# Substitutions in a minibinder against an AraC-like DNA-binding protein

The target was an AraC-like DNA-binding protein from Alphaproteobacteria, possibly a single domain of it.

Target sequence: MFDTLSCRSATESSVHVPLAGEAMAAGAISLCSSESGASTARPRRPCAALPKWRLKRVVDHIEAHLGEPITLGDLAAAAKLTRMHFAAQFRVATGLRPHEYLLRRRIDEARRLLLDESLSIVEIALTVGFQTQAHFTTVFGRFVGETPSRWRRAQAAERKPIMAPRRGGERTEILSSCSLS

Starting minibinder, 75 residues: SYEEVLLAFVRAIRREFRKYRKKGGLSKRDRRVIVRRIIRRFAPRGISRKTIRRIVRHFFRQFARRNARRARSQQ

A model of the two together, with the target as the first chain:
Amino acid sequence: MFDTLSCRSATESSVHVPLAGEAMAAGAISLCSSESGASTARPRRPCAALPKWRLKRVVDHIEAHLGEPITLGDLAAAAKLTRMHFAAQFRVATGLRPHEYLLRRRIDEARRLLLDESLSIVEIALTVGFQTQAHFTTVFGRFVGETPSRWRRAQAAERKPIMAPRRGGERTEILSSCSLS
Amino acid sequence: SYEEVLLAFVRAIRREFRKYRKKGGLSKRDRRVIVRRIIRRFAPRGISRKTIRRIVRHFFRQFARRNARRARSQQ
Repeated sequence: MFDTLSCRSATESSVHVPLAGEAMAAGAISLCSSESGASTARPRRPCAALPKWRLKRVVDHIEAHLGEPITLGDLAAAAKLTRMHFAAQFRVATGLRPHEYLLRRRIDEARRLLLDESLSIVEIALTVGFQTQAHFTTVFGRFVGETPSRWRRAQAAERKPIMAPRRGGERTEILSSCSLS
Repeated sequence: SYEEVLLAFVRAIRREFRKYRKKGGLSKRDRRVIVRRIIRRFAPRGISRKTIRRIVRHFFRQFARRNARRARSQQ
């Protein structure tokens, strides 16, 4: 169930021991109480867009491993950058956070597979890298606006050549051809 | 559960395709070998041969698209 920033680890957070970042609540982050002098906040440095060759490495990794867990660390390593630098540069280059990009790619591939009526929704969900059908259905609805099953059904109806009433004289009966899934 | 079998199935397919990444393409024999190997392992575990062939064919298409992109960038 790890198709994001190791969110599965966060989902299992009962055993997740915060690393140095959570120790950020320690002394160094406590200096944030001095942020009442907001001018002491360090301005963020401009972030360059991820170069095309690094982006290509990331895209190639996603496509090669789409059905497997992919972590932010995996993508950063493919780009040959640290996680922090990668995430920032990727967003500048693509307009999307890495997790959002990954989910979009998985949903795009799922739509291709949904056109094959012989594949079940659960088979498609796991093929494209979701760990459960429930999670897949939720994410698909978020990106597409309807359930995978409803979308599939609508696509099948649109792909049948309903080219106006057949020769006017024939009733255009959409008897929901037996192949309607 | 069927979901667990499907997860193992997808992982096995991807592992098979990694063996061919450097070949630049898949012959008809390579494709038959991959399909037979996957069927032998997963049909007894409850994934129909039709489903196996459909999903593996999807991965063949992805592999072909990736190789076409690579070939263009290496001119």

The site was a largely helical surface, where the target's hydrophobic Leu119, Val122 and Leu126 lay among acidic side chains. The binder met it with helices 1 and 3. Every structure and binding outcome here came from computation, not experiment. Each variant was made from, and compared with, the best design so far, called the reference.

## 1. Y2T, L7R

Binder Tyr2 lay against target Val122 and hydrogen-bonded to Glu123, while binder Leu7 touched target Leu126. The pair made predicted binding weaker. Arg7 added a hydrogen bond to the target's Gln131 backbone, but Thr2 held no lasting contact, suggesting that the lost ring outweighed the gain.

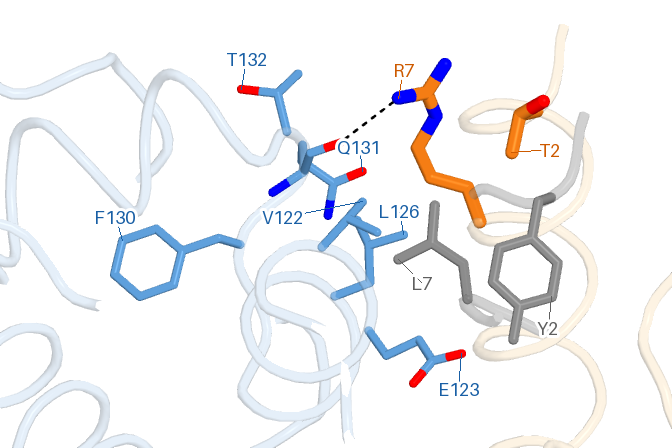
Y2T and L7R near target Val122, Glu123, Leu126 and Gln131, with old side chains gray, new ones orange and target residues blue. The close-ups each come from a single predicted structure, whose polar contacts are dashed; a bond that most other predictions lack is treated as absent in the text.

## 2. Q62R, R66V

Binder Gln62 grazed target Glu63 and Leu66, and binder Arg66 rested on target Ala64. Predicted binding rose sharply, and this variant became the reference.

In a shifted pose, Arg62 formed a salt bridge and a backbone hydrogen bond with target Glu63, while Val66 covered target Glu63 and Ala64. Helix 1 gained backbone hydrogen bonds too. Charge pairing beside a compact hydrophobic contact probably helped, though neither substitution was tested alone.

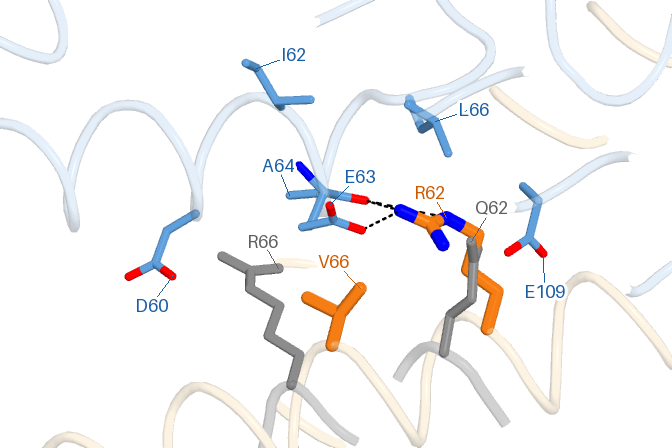
Q62R and R66V near target Glu63, Ala64 and Leu66.

## 3. K50L, S73D

Binder Lys50 brushed target Ser118, and binder Ser73 hydrogen-bonded to target Lys56. Modelled binding was about as strong as in the reference, which was kept. Leu50 remained peripheral. Asp73 touched target Lys56 but approached target Asp60, so attraction and repulsion may have cancelled.

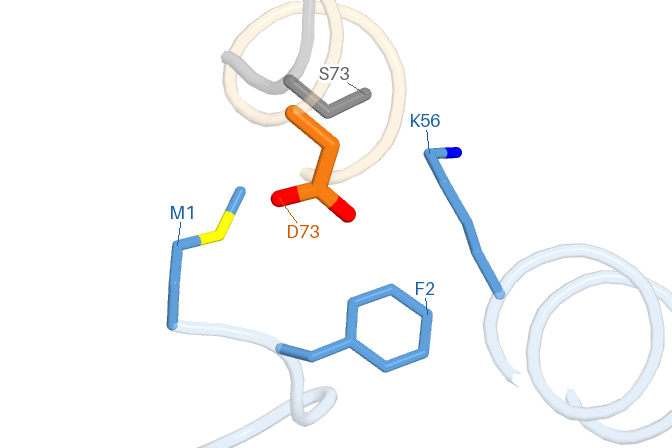
S73D near target Lys56, with the old binder laid onto the new pose.

## 4. R54N, I55M, R62H, R65Q

Binder Arg54, Arg62 and Arg65 formed salt bridges with target Asp116, Glu63 and Glu109, respectively; binder Ile55 touched target Leu119. In prediction, the set fell far short of the reference. The pose moved, Met55 met target Glu123, and those salt bridges vanished, plausibly a heavy cost on this acidic surface.

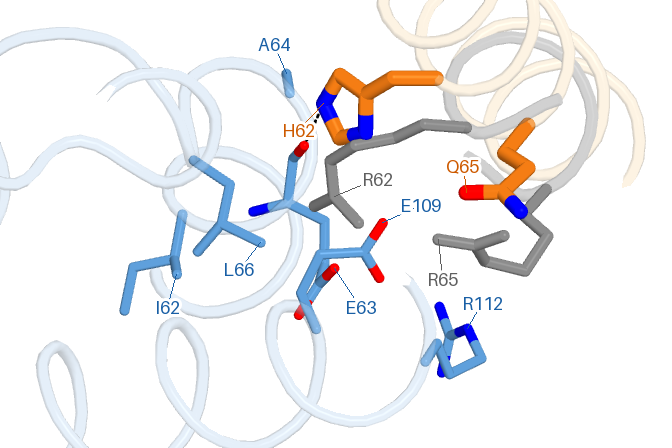
R62H and R65Q near target Glu63, Glu109 and Arg112.

## 5. E4A, T51S, H58Q, V66N

Binder Glu4 had no stable partner, while Thr51, His58 and Val66 touched target Glu123, Leu113 and Glu63/Ala64, respectively. According to the model, the substitutions greatly decreased binding. Gln58 reached target Leu119, but Asn66 left target Ala64, and binder Arg54 lost its salt bridge. Replacing valine with a polar amide may have contributed.

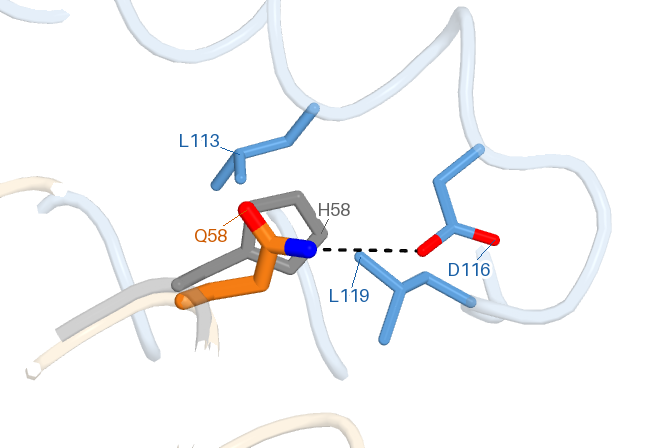
H58Q near target Leu113, Asp116 and Leu119.

## 6. L6S, L7K

Binder Leu6 nestled against target Val122, Glu123 and Leu126, sharing the last with binder Leu7. The substitutions made computed binding weaker. Lys7 still reached target Leu126, but Ser6 only skimmed the patch, probably being too small and polar to cover it.

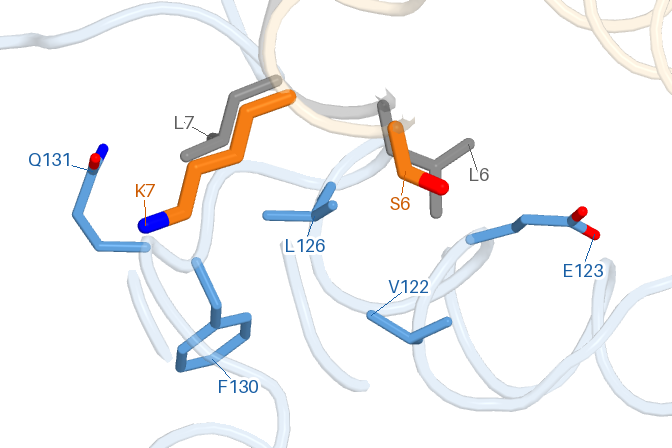
L6S and L7K near target Val122, Glu123 and Leu126.

## 7. R14N, T51S, R54N, H58Q

Binder Arg14 hydrogen-bonded to the target backbone at Gly67 and Leu126. Binder Thr51, Arg54 and His58 engaged target Glu123, the Asp116–Leu119 loop and Leu113, respectively. Predicted binding rose, and the variant became the reference.

The pose shifted, with Asn14 keeping the bond to target Gly67. Ser51, Asn54 and Gln58 hydrogen-bonded to target Glu123, Ser118 and Asp116, respectively. Those three substitutions had appeared in losing sets, so the short polar side chains may work only together, or their earlier companions masked a benefit.

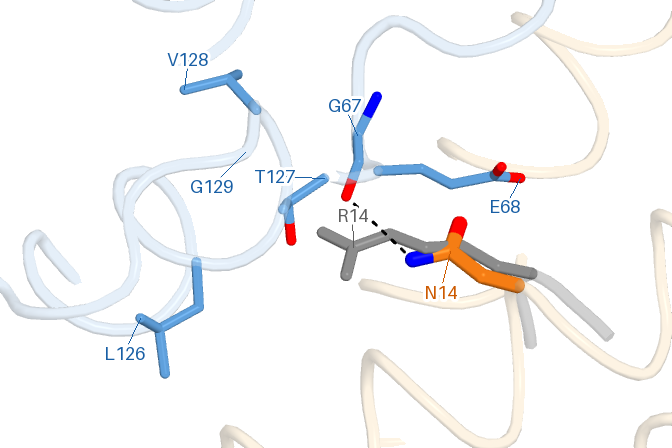
R14N near target Gly67, Glu68 and Leu126.

## 8. L7F, R21Q, Q58G, R62L

Binder Leu7 touched target Leu126, while binder Arg21, Gln58 and Arg62 made polar links to target Glu68, Asp116 and the Thr127 backbone, respectively. Modelled binding was far weaker than in the reference. No reliable pose emerged, possibly because several polar anchors went at once.

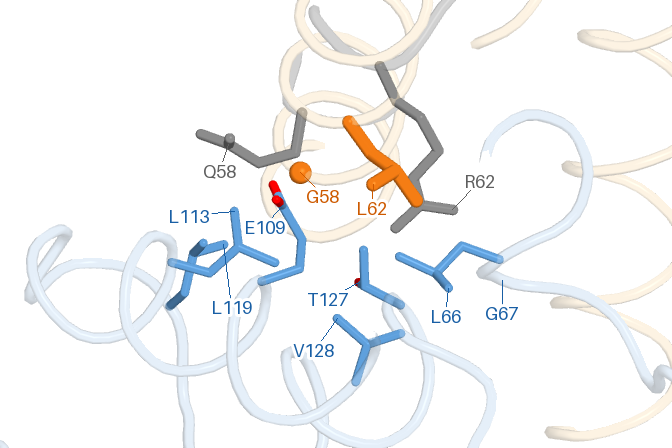
R62L and Q58G near target Leu113, Leu119 and Thr127.

## 9. L6Y, N14Q

Binder Leu6 covered target Val122, Glu123 and Leu126, and binder Asn14 bonded to the target's Gly67 backbone. The pair was predicted to underperform the reference by a wide margin. Gln14 kept the backbone bond. Tyr6 hydrogen-bonded to target Thr127 but left Val122, and binder Glu3 and Val10 lost contacts, suggesting that the larger ring unsettled helix 1.

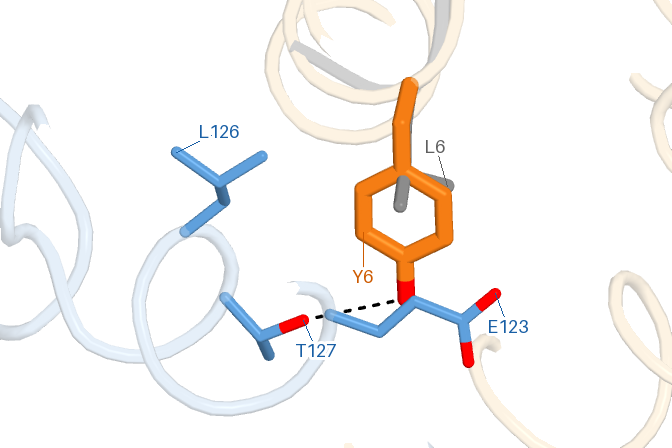
L6Y near target Glu123, Leu126 and Thr127, with the old binder laid onto the new pose.

## 10. R21Y, V66H

Binder Arg21 paired with target Glu68 and bonded to the Ala64 backbone; binder Val66 covered target Glu63 and Ala64. In the model, the substitutions decreased binding steeply. Tyr21 merely rested on target Ala64, and His66 lay against target Asp60. Losing arginine's polar links and valine's fit probably both mattered.

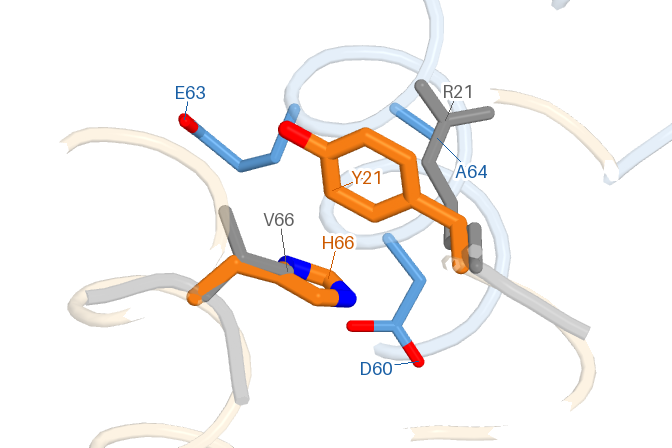
R21Y and V66H near target Asp60, Glu63 and Ala64, with the old binder laid onto the new pose.

## 11. N54R, R57A, R62I, V66K

Binder Asn54, Arg57 and Arg62 made polar links to target Ser118, Asp116 and Thr127, respectively; binder Val66 sat on target Glu63 and Ala64. The set made predicted binding much weaker. The binder could not be placed confidently, leaving the cause unresolved.

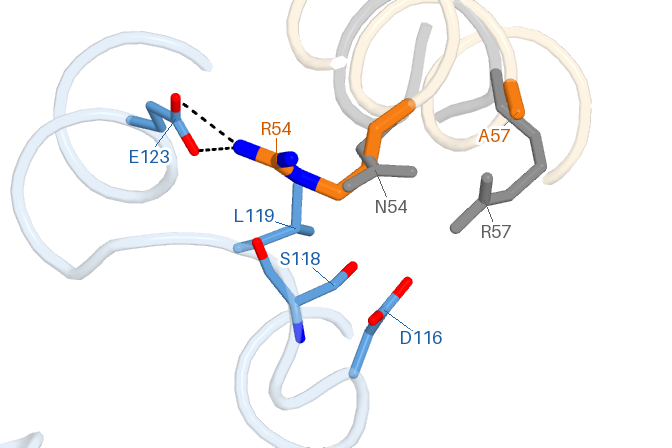
N54R and R57A near target Asp116 and Ser118.

## 12. R11K, Y20M, K28R, R57K

Of these binder residues, only Arg57 had a firm contact, a salt bridge to target Asp116. Computed binding dropped. None of the new side chains engaged the target steadily, so the lost bridge was the likeliest cause: lysine keeps the charge but lacks arginine's reach and forked tip.

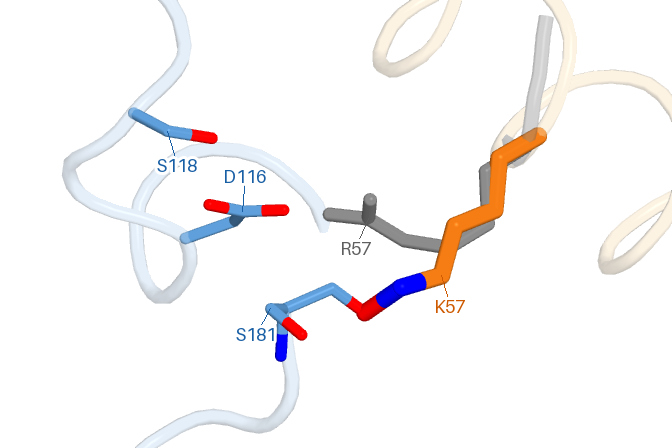
R57K near target Asp116 and Ser118.

## 13. L7I, I55N

Binder Leu7 and Ile55 leaned on target Leu126 and Glu123, respectively. This variant's expected binding was far weaker than the reference's. Ile7 kept its contact and Asn55 hydrogen-bonded to target Glu123, but binder Glu3 lost its hold. The new bond apparently could not offset disturbed packing.

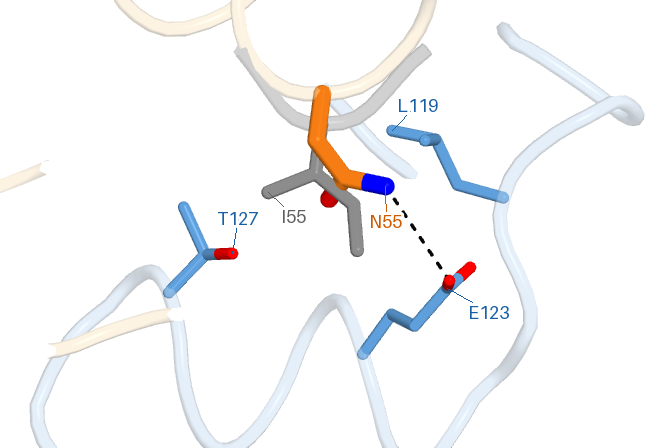
I55N near target Leu119, Glu123 and Thr127.

## 14. Y2L, R21K, N54D, V66R

Binder Tyr2, Arg21 and Asn54 hydrogen-bonded to target Glu123, Ala64 and Ser118, respectively; binder Val66 touched target Glu63 and Ala64. The prediction put this set far below the reference, with no trustworthy pose. Repulsion between binder Asp54 and target Asp116 was one possible contributor.

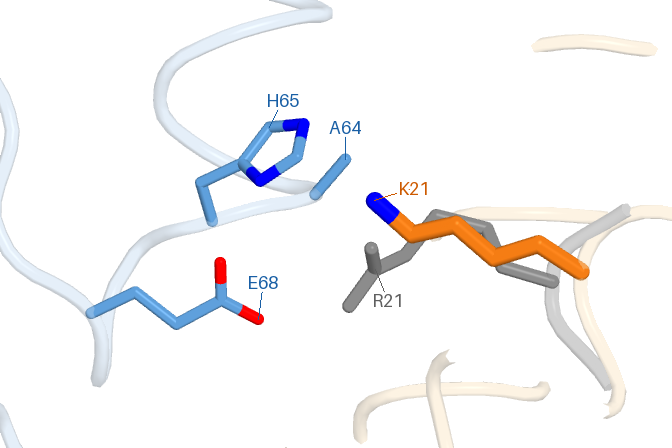
R21K near target Ala64, His65 and Glu68, with the variant laid onto the earlier pose.

## 15. E3P, L6Y, R69K, R70K

Binder Glu3 and Leu6 shared target Val122, binder Arg69 paired with target Asp60, and binder Arg70 grazed target Ala64. According to the model, the set greatly decreased binding. No dependable pose was found; proline may have distorted helix 1, and L6Y had already featured in a loss.

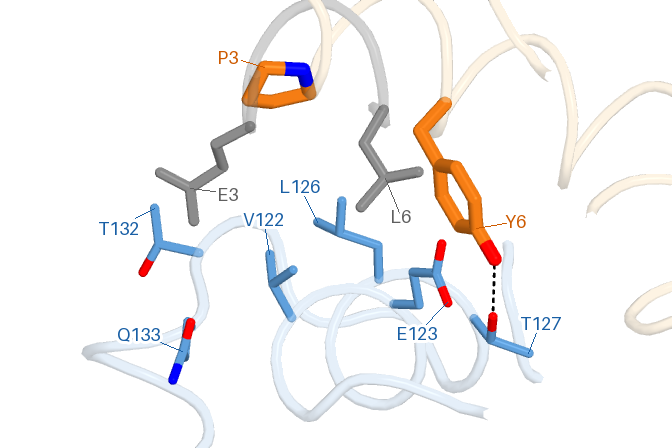
L6Y and E3P near target Val122, Leu126 and Gln133.

## 16. N14M, S51N

Binder Asn14 and Ser51 hydrogen-bonded to the target's Gly67 backbone and Glu123, respectively. The pair made predicted binding far weaker. The pose was uncertain, but methionine's inability to donate a side-chain hydrogen bond offered a plausible reason.

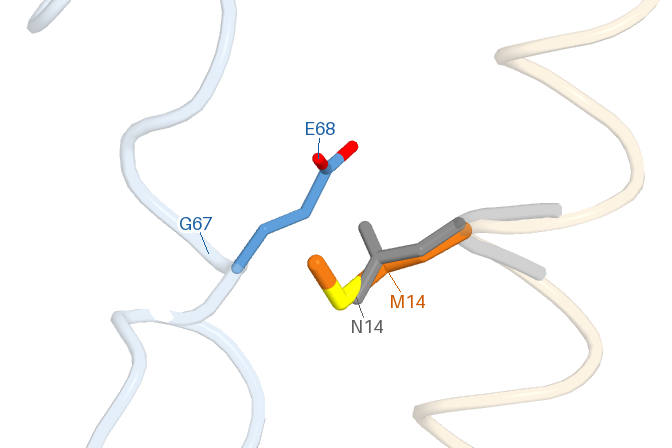
N14M near target Gly67 and Glu68, with the variant laid onto the earlier pose.

## 17. I38M, N67M

Neither Ile38, in binder helix 2, nor Asn67, in helix 3, touched the target consistently. Modelled binding rose, and the variant became the reference. The methionines also stayed off the interface. Binder Tyr2 regained target Val122 while binder Leu7 left target Leu126, an exchange that did not clearly explain the gain.

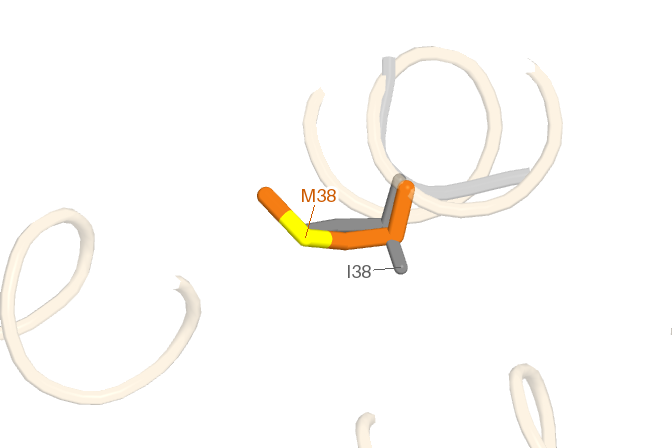
I38M, with no target residue close enough to be drawn.

## 18. E3A, V10A, R11E, R18K

Binder Glu3 engaged target Val122, Thr132 and the Gln133 backbone. Binder Val10 touched target Leu126, Arg11 brushed target Gln131, and Arg18 paired with target Glu68. Predicted binding was much weaker than in the reference. Of these contacts, only a faint one between Ala10 and target Leu126 survived, so helix 1 had probably lost much of its grip.

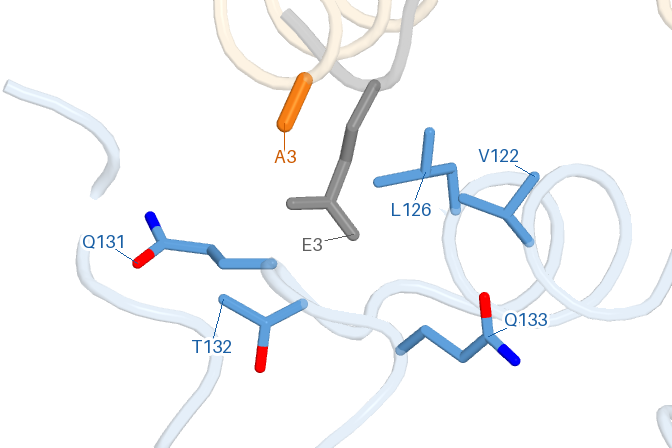
E3A near target Val122, Thr132 and Gln133.

## The final design and what the predictions favored

Variant 17 was the best overall, with a confidently modelled interface and predicted binding far stronger than at the start. It carried R14N, I38M, T51S, R54N, H58Q, Q62R, R66V and N67M.

Final sequence: SYEEVLLAFVRAINREFRKYRKKGGLSKRDRRVIVRRMIRRFAPRGISRKSIRNIVRQFFRRFARVMARRARSQQ

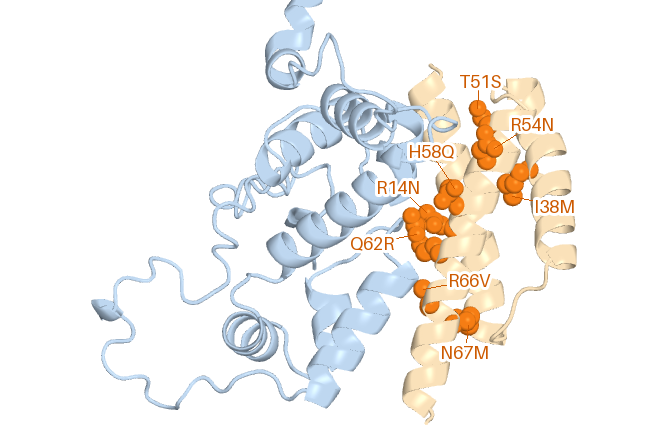
The final complex, with the target pale blue, the binder pale orange and side chains that differ from the start as orange spheres.

Because substitutions came in groups, preferences at single positions remained inferences. On binder helix 1, the predictions favored Tyr2, Glu3 and aliphatic Leu6 and Val10 around the target's Val122–Leu126 patch. Binder Asn14 supplied an amide for the target's Gly67 backbone, and binder Arg18 and Arg21 supplied positive charge for target Glu68.

On binder helix 3, they favored neutral hydrogen-bonding side chains at 51, 54 and 58, hydrophobic Ile55 and compact Val66. Arginines at 57, 65 and 69 suited target Asp116, Glu109 and Asp60, while binder Arg62 reached the target backbone.

The predictions disfavored sets that put serine or tyrosine at binder position 6, made 55 or 66 polar, or replaced these interface arginines, even with lysine.